# Designing a nanobody against a Planctomycetia protein

The target is a putative restriction endonuclease domain-containing protein from Planctomycetia.

Target sequence: MSTAPRYVPHYTIDDYRRWEGDWELIDGVPVSMSPSPLGPHERIVAELSRQMLNQLIENECDCRVYTNLDWIVSDDTVVRPDLMVVCGIQPDRHLERPPAVVVEVLSAATRQRDLTAKRAIYLERDVTRYLIVDPDDQTVRVVMKHGEQSFGAGESMVFDVDAGCRVEIQCGRLFA

Starting nanobody, numbered sequentially along the chain: EVQLVESGGGLVQAGGSLRLSCVASGITISGGLIAWYRQPPGNERDWVATILSGTIKYADSVKGRFTVSRDNAKNTLYLQMNSLEPEDTATYYCWDLRYDIWGQGTLVTVSS

Predicted complex (target, then binder):
């Protein structure tokens, strides 16, 4: 019916704190989060959390894994990644500084945002490793400031979460 | 399944008041960002007001004259329009961000 631009006013963290429901705030624009995660998505997040947490504990790393925790990036940007790894000082409430690792598991509803706006936010704000898990082609992309690598289900990937804190992720188990 | 239906438009004299309604079905009004827009004759749609979880924002041209409210039991959003001016003449639409859907609109004509 209409071809007019869809204007939405600029919102801030003060507004966000008053909202009910599951939302992100991207450069002042509210983004609704789906309340109904699908089984495959949740299995991937759970398995990745298990692999990372077990190795972080085994290697005595000063890092923890969070799922569905808000990261307050700025006065007008709040994200809630599928998974974050935070090293050093741990948040008692919401994260207010960059995590070492961010993971997003792609879905039809989030694909464009995860590959564009969120990728830009994460790289611009000093996230060391941004992992993009694609259930459709069963790949994991590791995005860094200086490049990216893609891993298939038959591969494992090794990287440092923090200085001296290495993890190895069995990519195929994420899609089992 | 998701539907927005506006009503309450009509002819009113300058300085008068009208209350518009936007009835939602298939979604709950309180669960999302809902906005009022208006399209003056021969012009593009202009943003009027937005409500998200009790946070309400207004366009400068309507601040102080228009008020958004809602009735959760009736799943209805209201736009109370006071001190109407001829420049407020437009078809008024409600819009939901989550589903990117519009109602069919309701015509408001303000005569001088």

All structures here, and all effects on binding, come from calculation rather than measurement.

## Round 1

What follows from changing binder leucine 33 to isoleucine, in CDR1, where it rests against the target's Tyr11 and Pro30?

Computed binding goes down, so the starting design stays the reference, the best design so far. The variant has no reliable placement on the target. Isoleucine branches closer to the backbone, which may fit poorly in these surroundings.

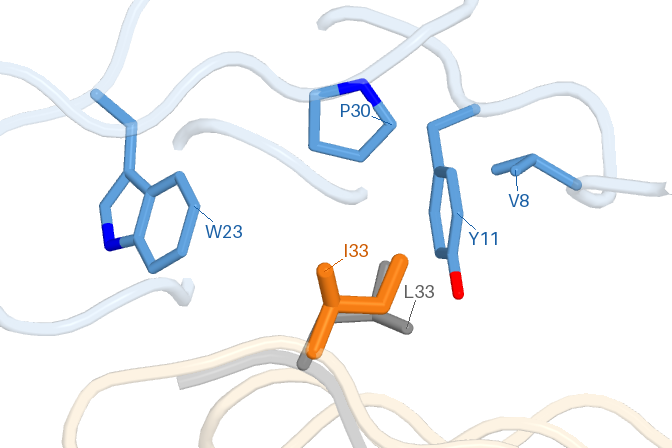
Leucine 33 (gray) to isoleucine (orange), with target Val8, Tyr11, Trp23 and Pro30 in blue. Only one of the repeated predictions is pictured each time, with dashes for its possible hydrogen bonds; the discussion ignores those that don't recur across predictions.

## Round 2

Binder Gly32 grazes target Trp23, while Ser53 in CDR2 lies against target Trp19 and hydrogen-bonds to the Glu20 backbone. How do glycine 32 to proline and serine 53 to leucine fare together?

The predicted loss is large, and no convincing complex emerges. Proline restricts the backbone and leucine lacks serine's hydroxyl; either could be responsible.

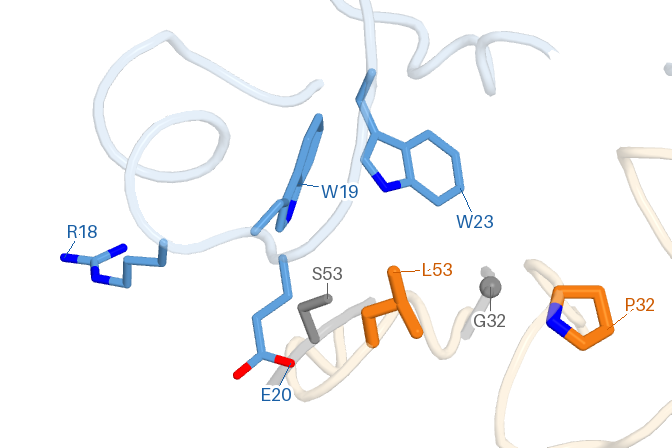
Glycine 32 to proline and serine 53 to leucine, near target Trp19, Glu20 and Trp23.

## Round 3

In CDR3, binder Arg98 only brushes target Ser32. What does arginine 98 to valine do?

Computed binding is essentially unchanged, and the reference keeps arginine. Valine settles against target Trp23 and Ser32, binder Thr55 gains a hydrogen bond to target Trp19, and binder Leu97 takes over from Trp95 against target Val8. These shifts may roughly cancel.

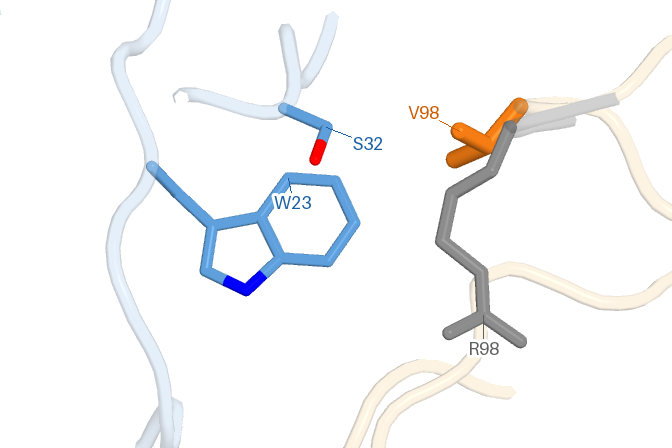
Arginine 98 to valine, beside target Trp23 and Ser32.

## Round 4

Binder Ser53 touches target Trp19 and bonds to the Glu20 backbone. What happens with serine 53 to arginine alone?

The calculation strongly disfavors it and cannot place the nanobody with confidence. Although arginine could in principle pair with a glutamate, this spot probably needs a small side chain that can approach the target backbone.

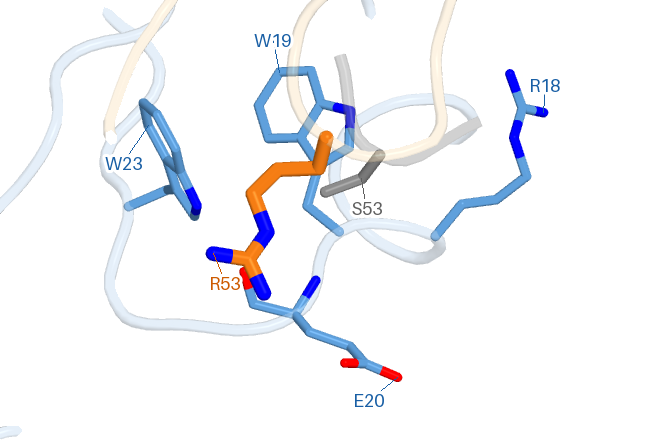
Serine 53 to arginine, with target Arg18, Trp19, Glu20 and Trp23.

## Round 5

Binder Leu52 in CDR2 sits among target Trp19, Trp23 and Pro30. How does this patch take leucine 52 to tyrosine?

The modelled interaction gets much weaker, leaving the binding geometry uncertain. The patch is rich in rings, but the space between them is probably too tight for another.

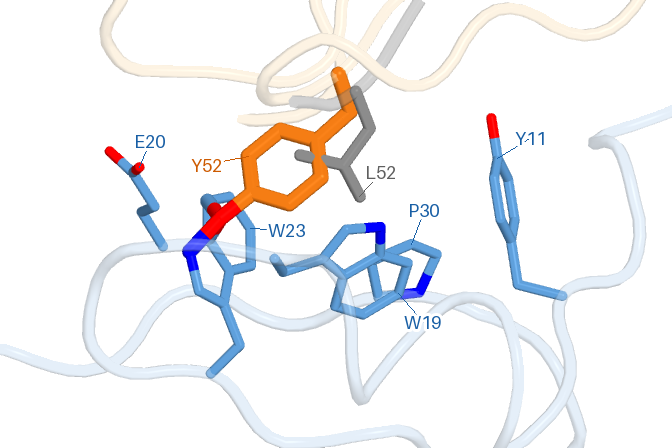
Leucine 52 to tyrosine, among target Tyr11, Trp19, Trp23 and Pro30.

## Round 6

Further along CDR2, Thr55 contacts target Tyr11 and Asp15, while binder Lys57 lies along target Pro9 and Tyr11 and forms a salt bridge with Asp15. What comes of threonine 55 to glycine with lysine 57 to tyrosine?

Computed binding drops sharply, with no dependable pose. Losing the charge pair is a plausible cause, though glycine may also loosen the loop.

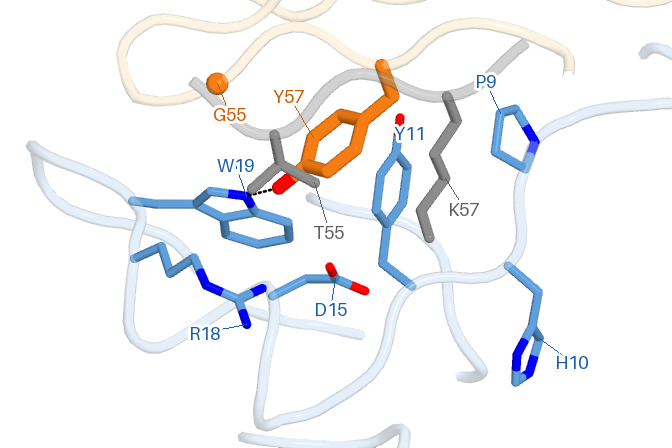
Threonine 55 to glycine and lysine 57 to tyrosine, near target Pro9, Tyr11 and Asp15.

## Round 7

Binder Ser53 meets target Trp19 and Glu20, and Leu97 in CDR3 leans on target Pro30. What if serine 53 to leucine is paired with leucine 97 to phenylalanine?

The pair is expected to hurt badly, and its contacts cannot be assigned. Both replacements add bulk, so crowding at either site is possible.

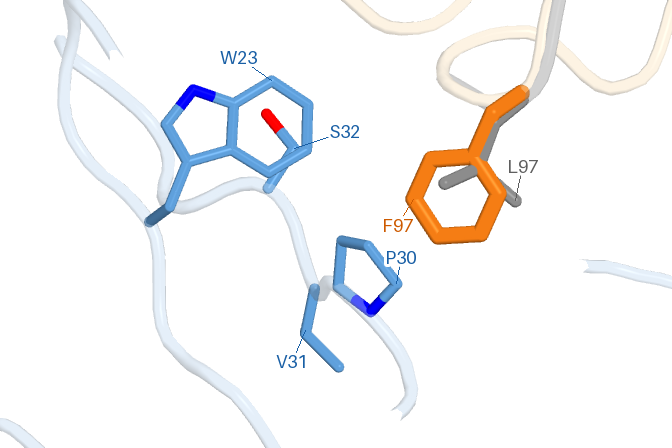
Leucine 97 to phenylalanine, overlaid on the reference pose near target Trp23, Pro30, Val31 and Ser32.

## Round 8

Binder Thr55 and Lys57 both touch target Tyr11 and Asp15. How do threonine 55 to leucine and lysine 57 to leucine compare with the reference?

They bring a large predicted loss and no trustworthy complex. Leucine can mimic lysine's hydrocarbon stem but not its charge, which may leave target Asp15 without a partner. Neither replacement is tested alone.

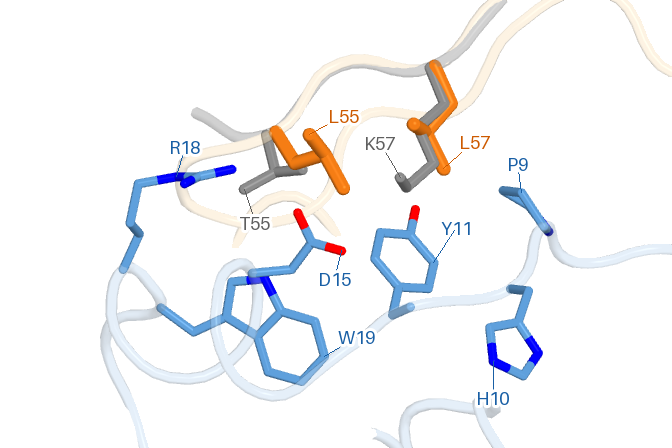
Threonine 55 and lysine 57 to leucine, superimposed on the reference pose by target Pro9, Tyr11 and Asp15.

## Round 9

Binder Leu52 contacts target Trp19, Trp23 and Pro30, whereas binder Gly54 has no steady partner. What is the effect of leucine 52 to isoleucine with glycine 54 to lysine?

Computed binding goes up, and this design becomes the reference. Ile52 keeps those contacts and adds target Tyr11, while Lys54 forms a salt bridge with target Glu20. Binder Thr55 trades its packing against target Asp15 for a hydrogen bond to Trp19. Both a snugger hydrophobic fit and the new charge pair may contribute.

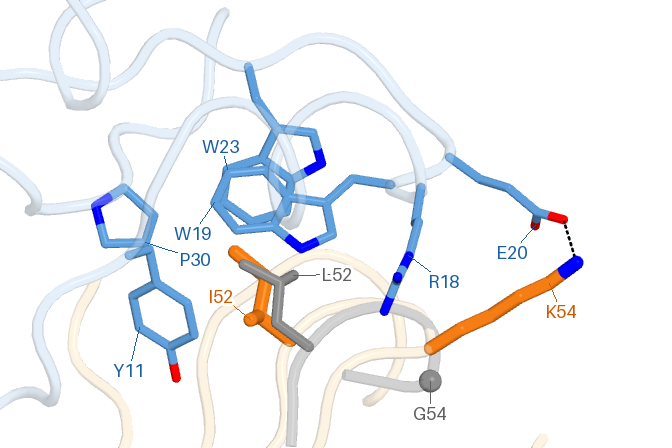
Leucine 52 to isoleucine and glycine 54 to lysine, with target Tyr11, Trp19, Glu20 and Trp23.

## Round 10

Binder Gly32 skims target Trp23, and binder Leu33 rests on target Tyr11 and Pro30. Where do glycine 32 to serine and leucine 33 to isoleucine lead?

The modelled interaction gets weaker, and neither is kept. Ser32 still only skims Trp23, while Ile33 keeps Pro30 but exchanges Tyr11 for Trp23. That exchange, or the loss of glycine's flexibility, may carry a cost.

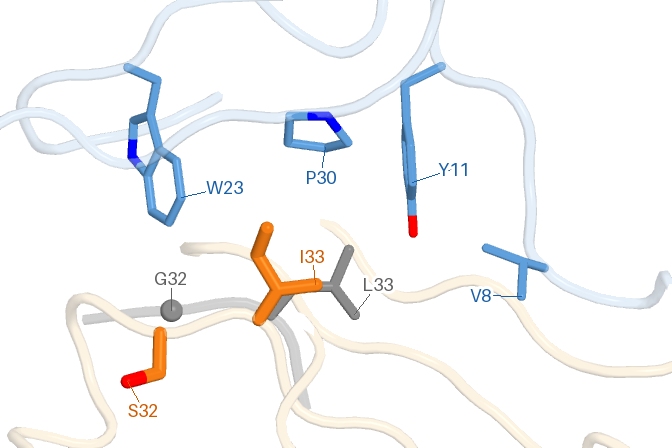
Glycine 32 to serine and leucine 33 to isoleucine, near target Tyr11, Trp23 and Pro30.

## Round 11

Binder Ser53 bonds to the backbone of target Glu20, and binder Lys57 pairs with target Asp15. What about serine 53 to glycine with lysine 57 to valine?

This combination is heavily disfavored by the calculation, which finds no clear placement. It removes both a hydroxyl and a positive charge, so it probably weakens the polar anchoring of CDR2.

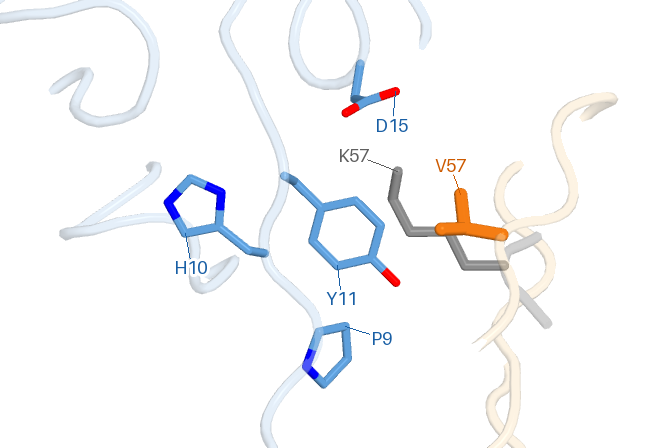
Lysine 57 to valine, beside target Pro9, His10, Tyr11 and Asp15.

## Round 12

Binder Leu33 contacts target Tyr11 and Pro30, while binder Leu97 now only grazes target Val8 and Pro30. How does leucine 33 to isoleucine fare alongside leucine 97 to glutamine?

The result is a predicted gain, and both enter the reference. Ile33 lies against target Trp23 and Pro30, and Gln97 lightly touches target Val8, Val29 and Pro30. Elsewhere, binder Tyr37 and Trp95 pick up target Pro5, binder Asp100 bonds to the backbone of target Ala4, and binder Lys57 leaves target Pro9.

Since Ile33 accompanies predicted losses in rounds 1 and 10, the benefit may come from glutamine or from the combination, perhaps through better seating of the target's N-terminal stretch.

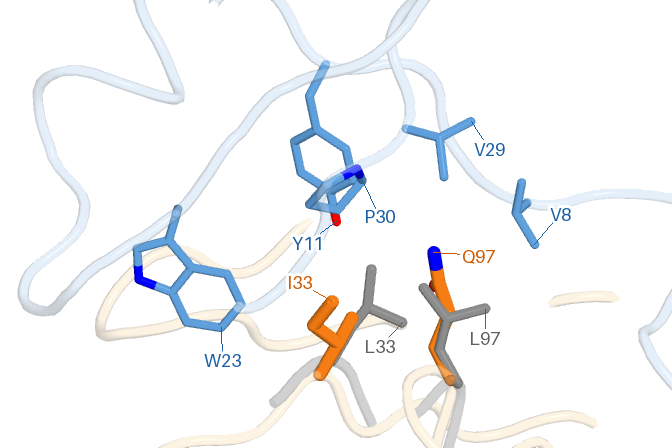
Leucine 33 to isoleucine and leucine 97 to glutamine, with target Val8, Trp23, Val29 and Pro30.

## Round 13

Binder Ile52 nestles among target Tyr11, Trp19, Trp23 and Pro30, and Trp95 in CDR3 covers target Ala4, Pro5 and Val8. What follows from isoleucine 52 to tryptophan with tryptophan 95 to valine?

Computed binding falls steeply, and the pose is unresolved. Tryptophan may overfill position 52, as tyrosine seems to, while valine may leave a gap at 95.

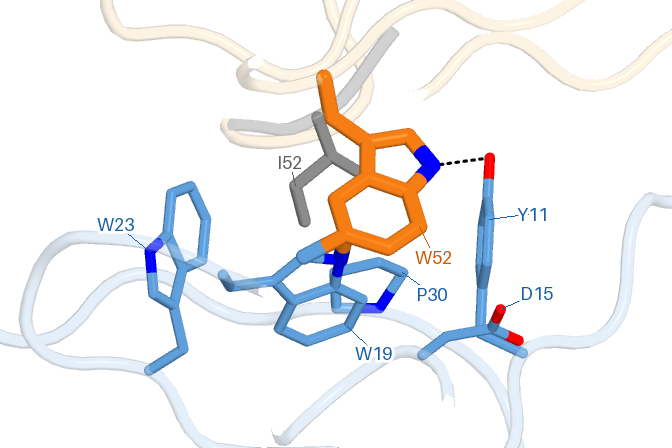
Isoleucine 52 to tryptophan, among target Tyr11, Trp19, Trp23 and Pro30.

## Round 14

Binder Arg98 now sits against target Ser32. What does arginine 98 to valine do in this setting?

It is expected to help, and Val98 joins the reference. Valine touches the same Ser32, so the contacts do not explain the difference. The neutral result in round 3 suggests that its value depends on the replacements adopted since.

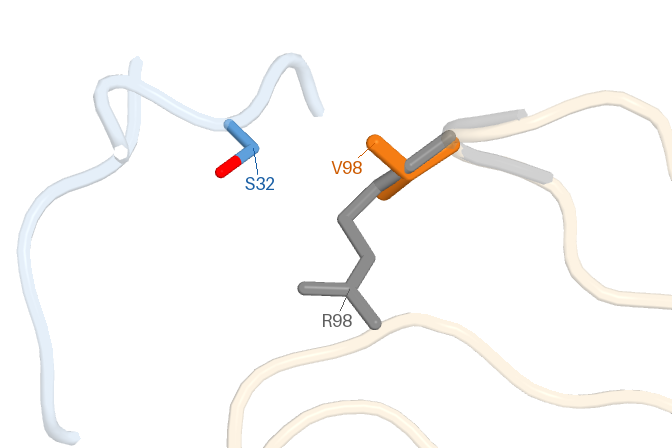
Arginine 98 to valine, next to target Ser32.

## Round 15

Binder Lys54 forms a salt bridge with target Glu20, and binder Thr55 hydrogen-bonds to target Trp19. How does the interface respond to lysine 54 to tyrosine with threonine 55 to isoleucine?

There is a predicted loss, so the reference stands. Tyr54 rests on Glu20, and Ile55 on target Arg18 and Trp19. This packing apparently fails to repay the lost polar bonds.

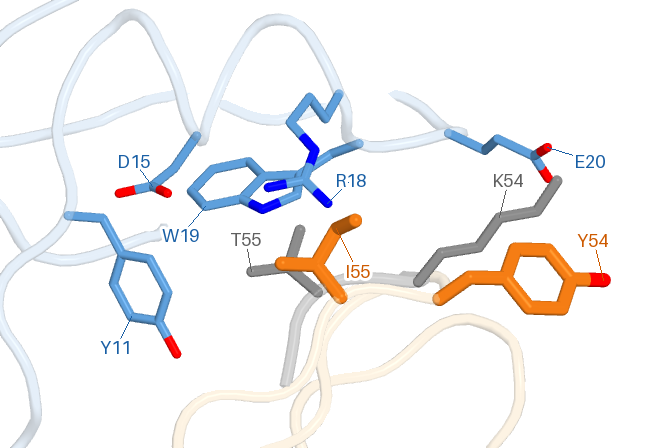
Lysine 54 to tyrosine and threonine 55 to isoleucine, near target Arg18, Trp19 and Glu20.

## Round 16

In CDR2, binder Thr50 touches target Pro9, and binder Ser53 meets target Trp19 and the Glu20 backbone. What results from threonine 50 to leucine with serine 53 to asparagine?

The modelled interaction becomes far weaker, with no credible arrangement of the two chains. Asparagine is polar but may be too large here, and leucine could equally crowd Pro9.

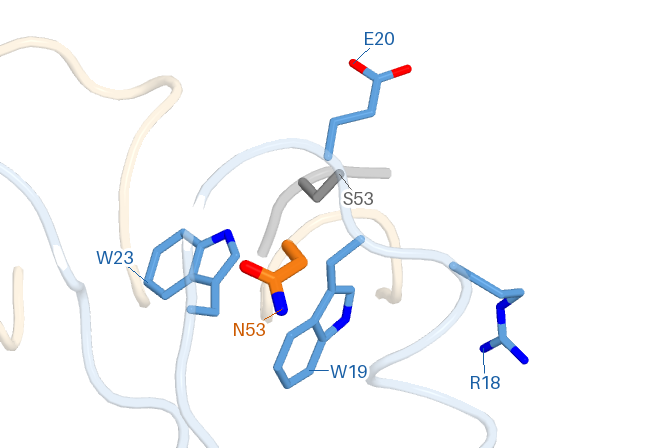
Serine 53 to asparagine, laid onto the reference pose by target Trp19, Glu20 and Trp23.

## Round 17

Binder Trp95 spans target Ala4, Pro5 and Val8. What happens with tryptophan 95 to leucine alone?

Computed binding goes down a long way, and tryptophan stays. Leu95 contacts target Arg6 instead. Binder Asp100 gains a salt bridge to Arg6 but loses its packing against target Thr3 and its bond to the Ala4 backbone, while binder Tyr37 loses target Pro5. The broad indole ring probably holds this whole stretch in position.

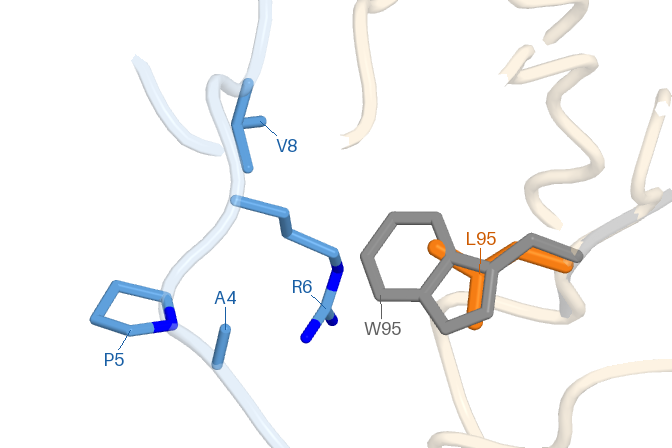
Tryptophan 95 to leucine, with target Ala4, Pro5, Arg6 and Val8.

## What the predictions favor

The best design is the reference from round 14, with a confidently modelled interface and far better predicted binding than the start. It carries Ile33, Ile52, Lys54, Gln97 and Val98.

Final sequence: EVQLVESGGGLVQAGGSLRLSCVASGITISGGIIAWYRQPPGNERDWVATIISKTIKYADSVKGRFTVSRDNAKNTLYLQMNSLEPEDTATYYCWDQVYDIWGQGTLVTVSS

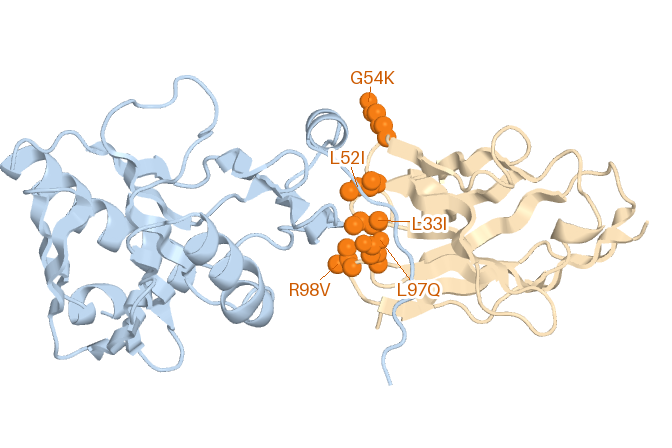
The final complex, with the target pale blue, the binder pale orange and side chains that differ from the start as orange spheres.

At the target's hydrophobic patch of Tyr11, Trp19, Trp23 and Pro30, the predictions favor a medium aliphatic side chain at binder position 52. Around it they favor a polar CDR2: small Ser53 for the backbone of target Glu20, Thr55 for a hydrogen bond to target Trp19, and lysines at 54 and 57 for target Glu20 and Asp15.

Along the target's N-terminal stretch, from Thr3 to Pro9, they favor a broad aromatic at binder position 95. Framework Tyr37, Trp47 and Trp102, together with Asp100 in CDR3, add packing and hydrogen bonds, though none is varied. Binder Ile33 is favored only in the company of Gln97, and compact Val98 only in the later setting.

The calculations argue against aromatics at 52, bulk at 53 and shrinking Trp95. They also disfavor stripping the charges and hydroxyl from positions 54, 55 and 57, although that evidence comes entirely from paired replacements.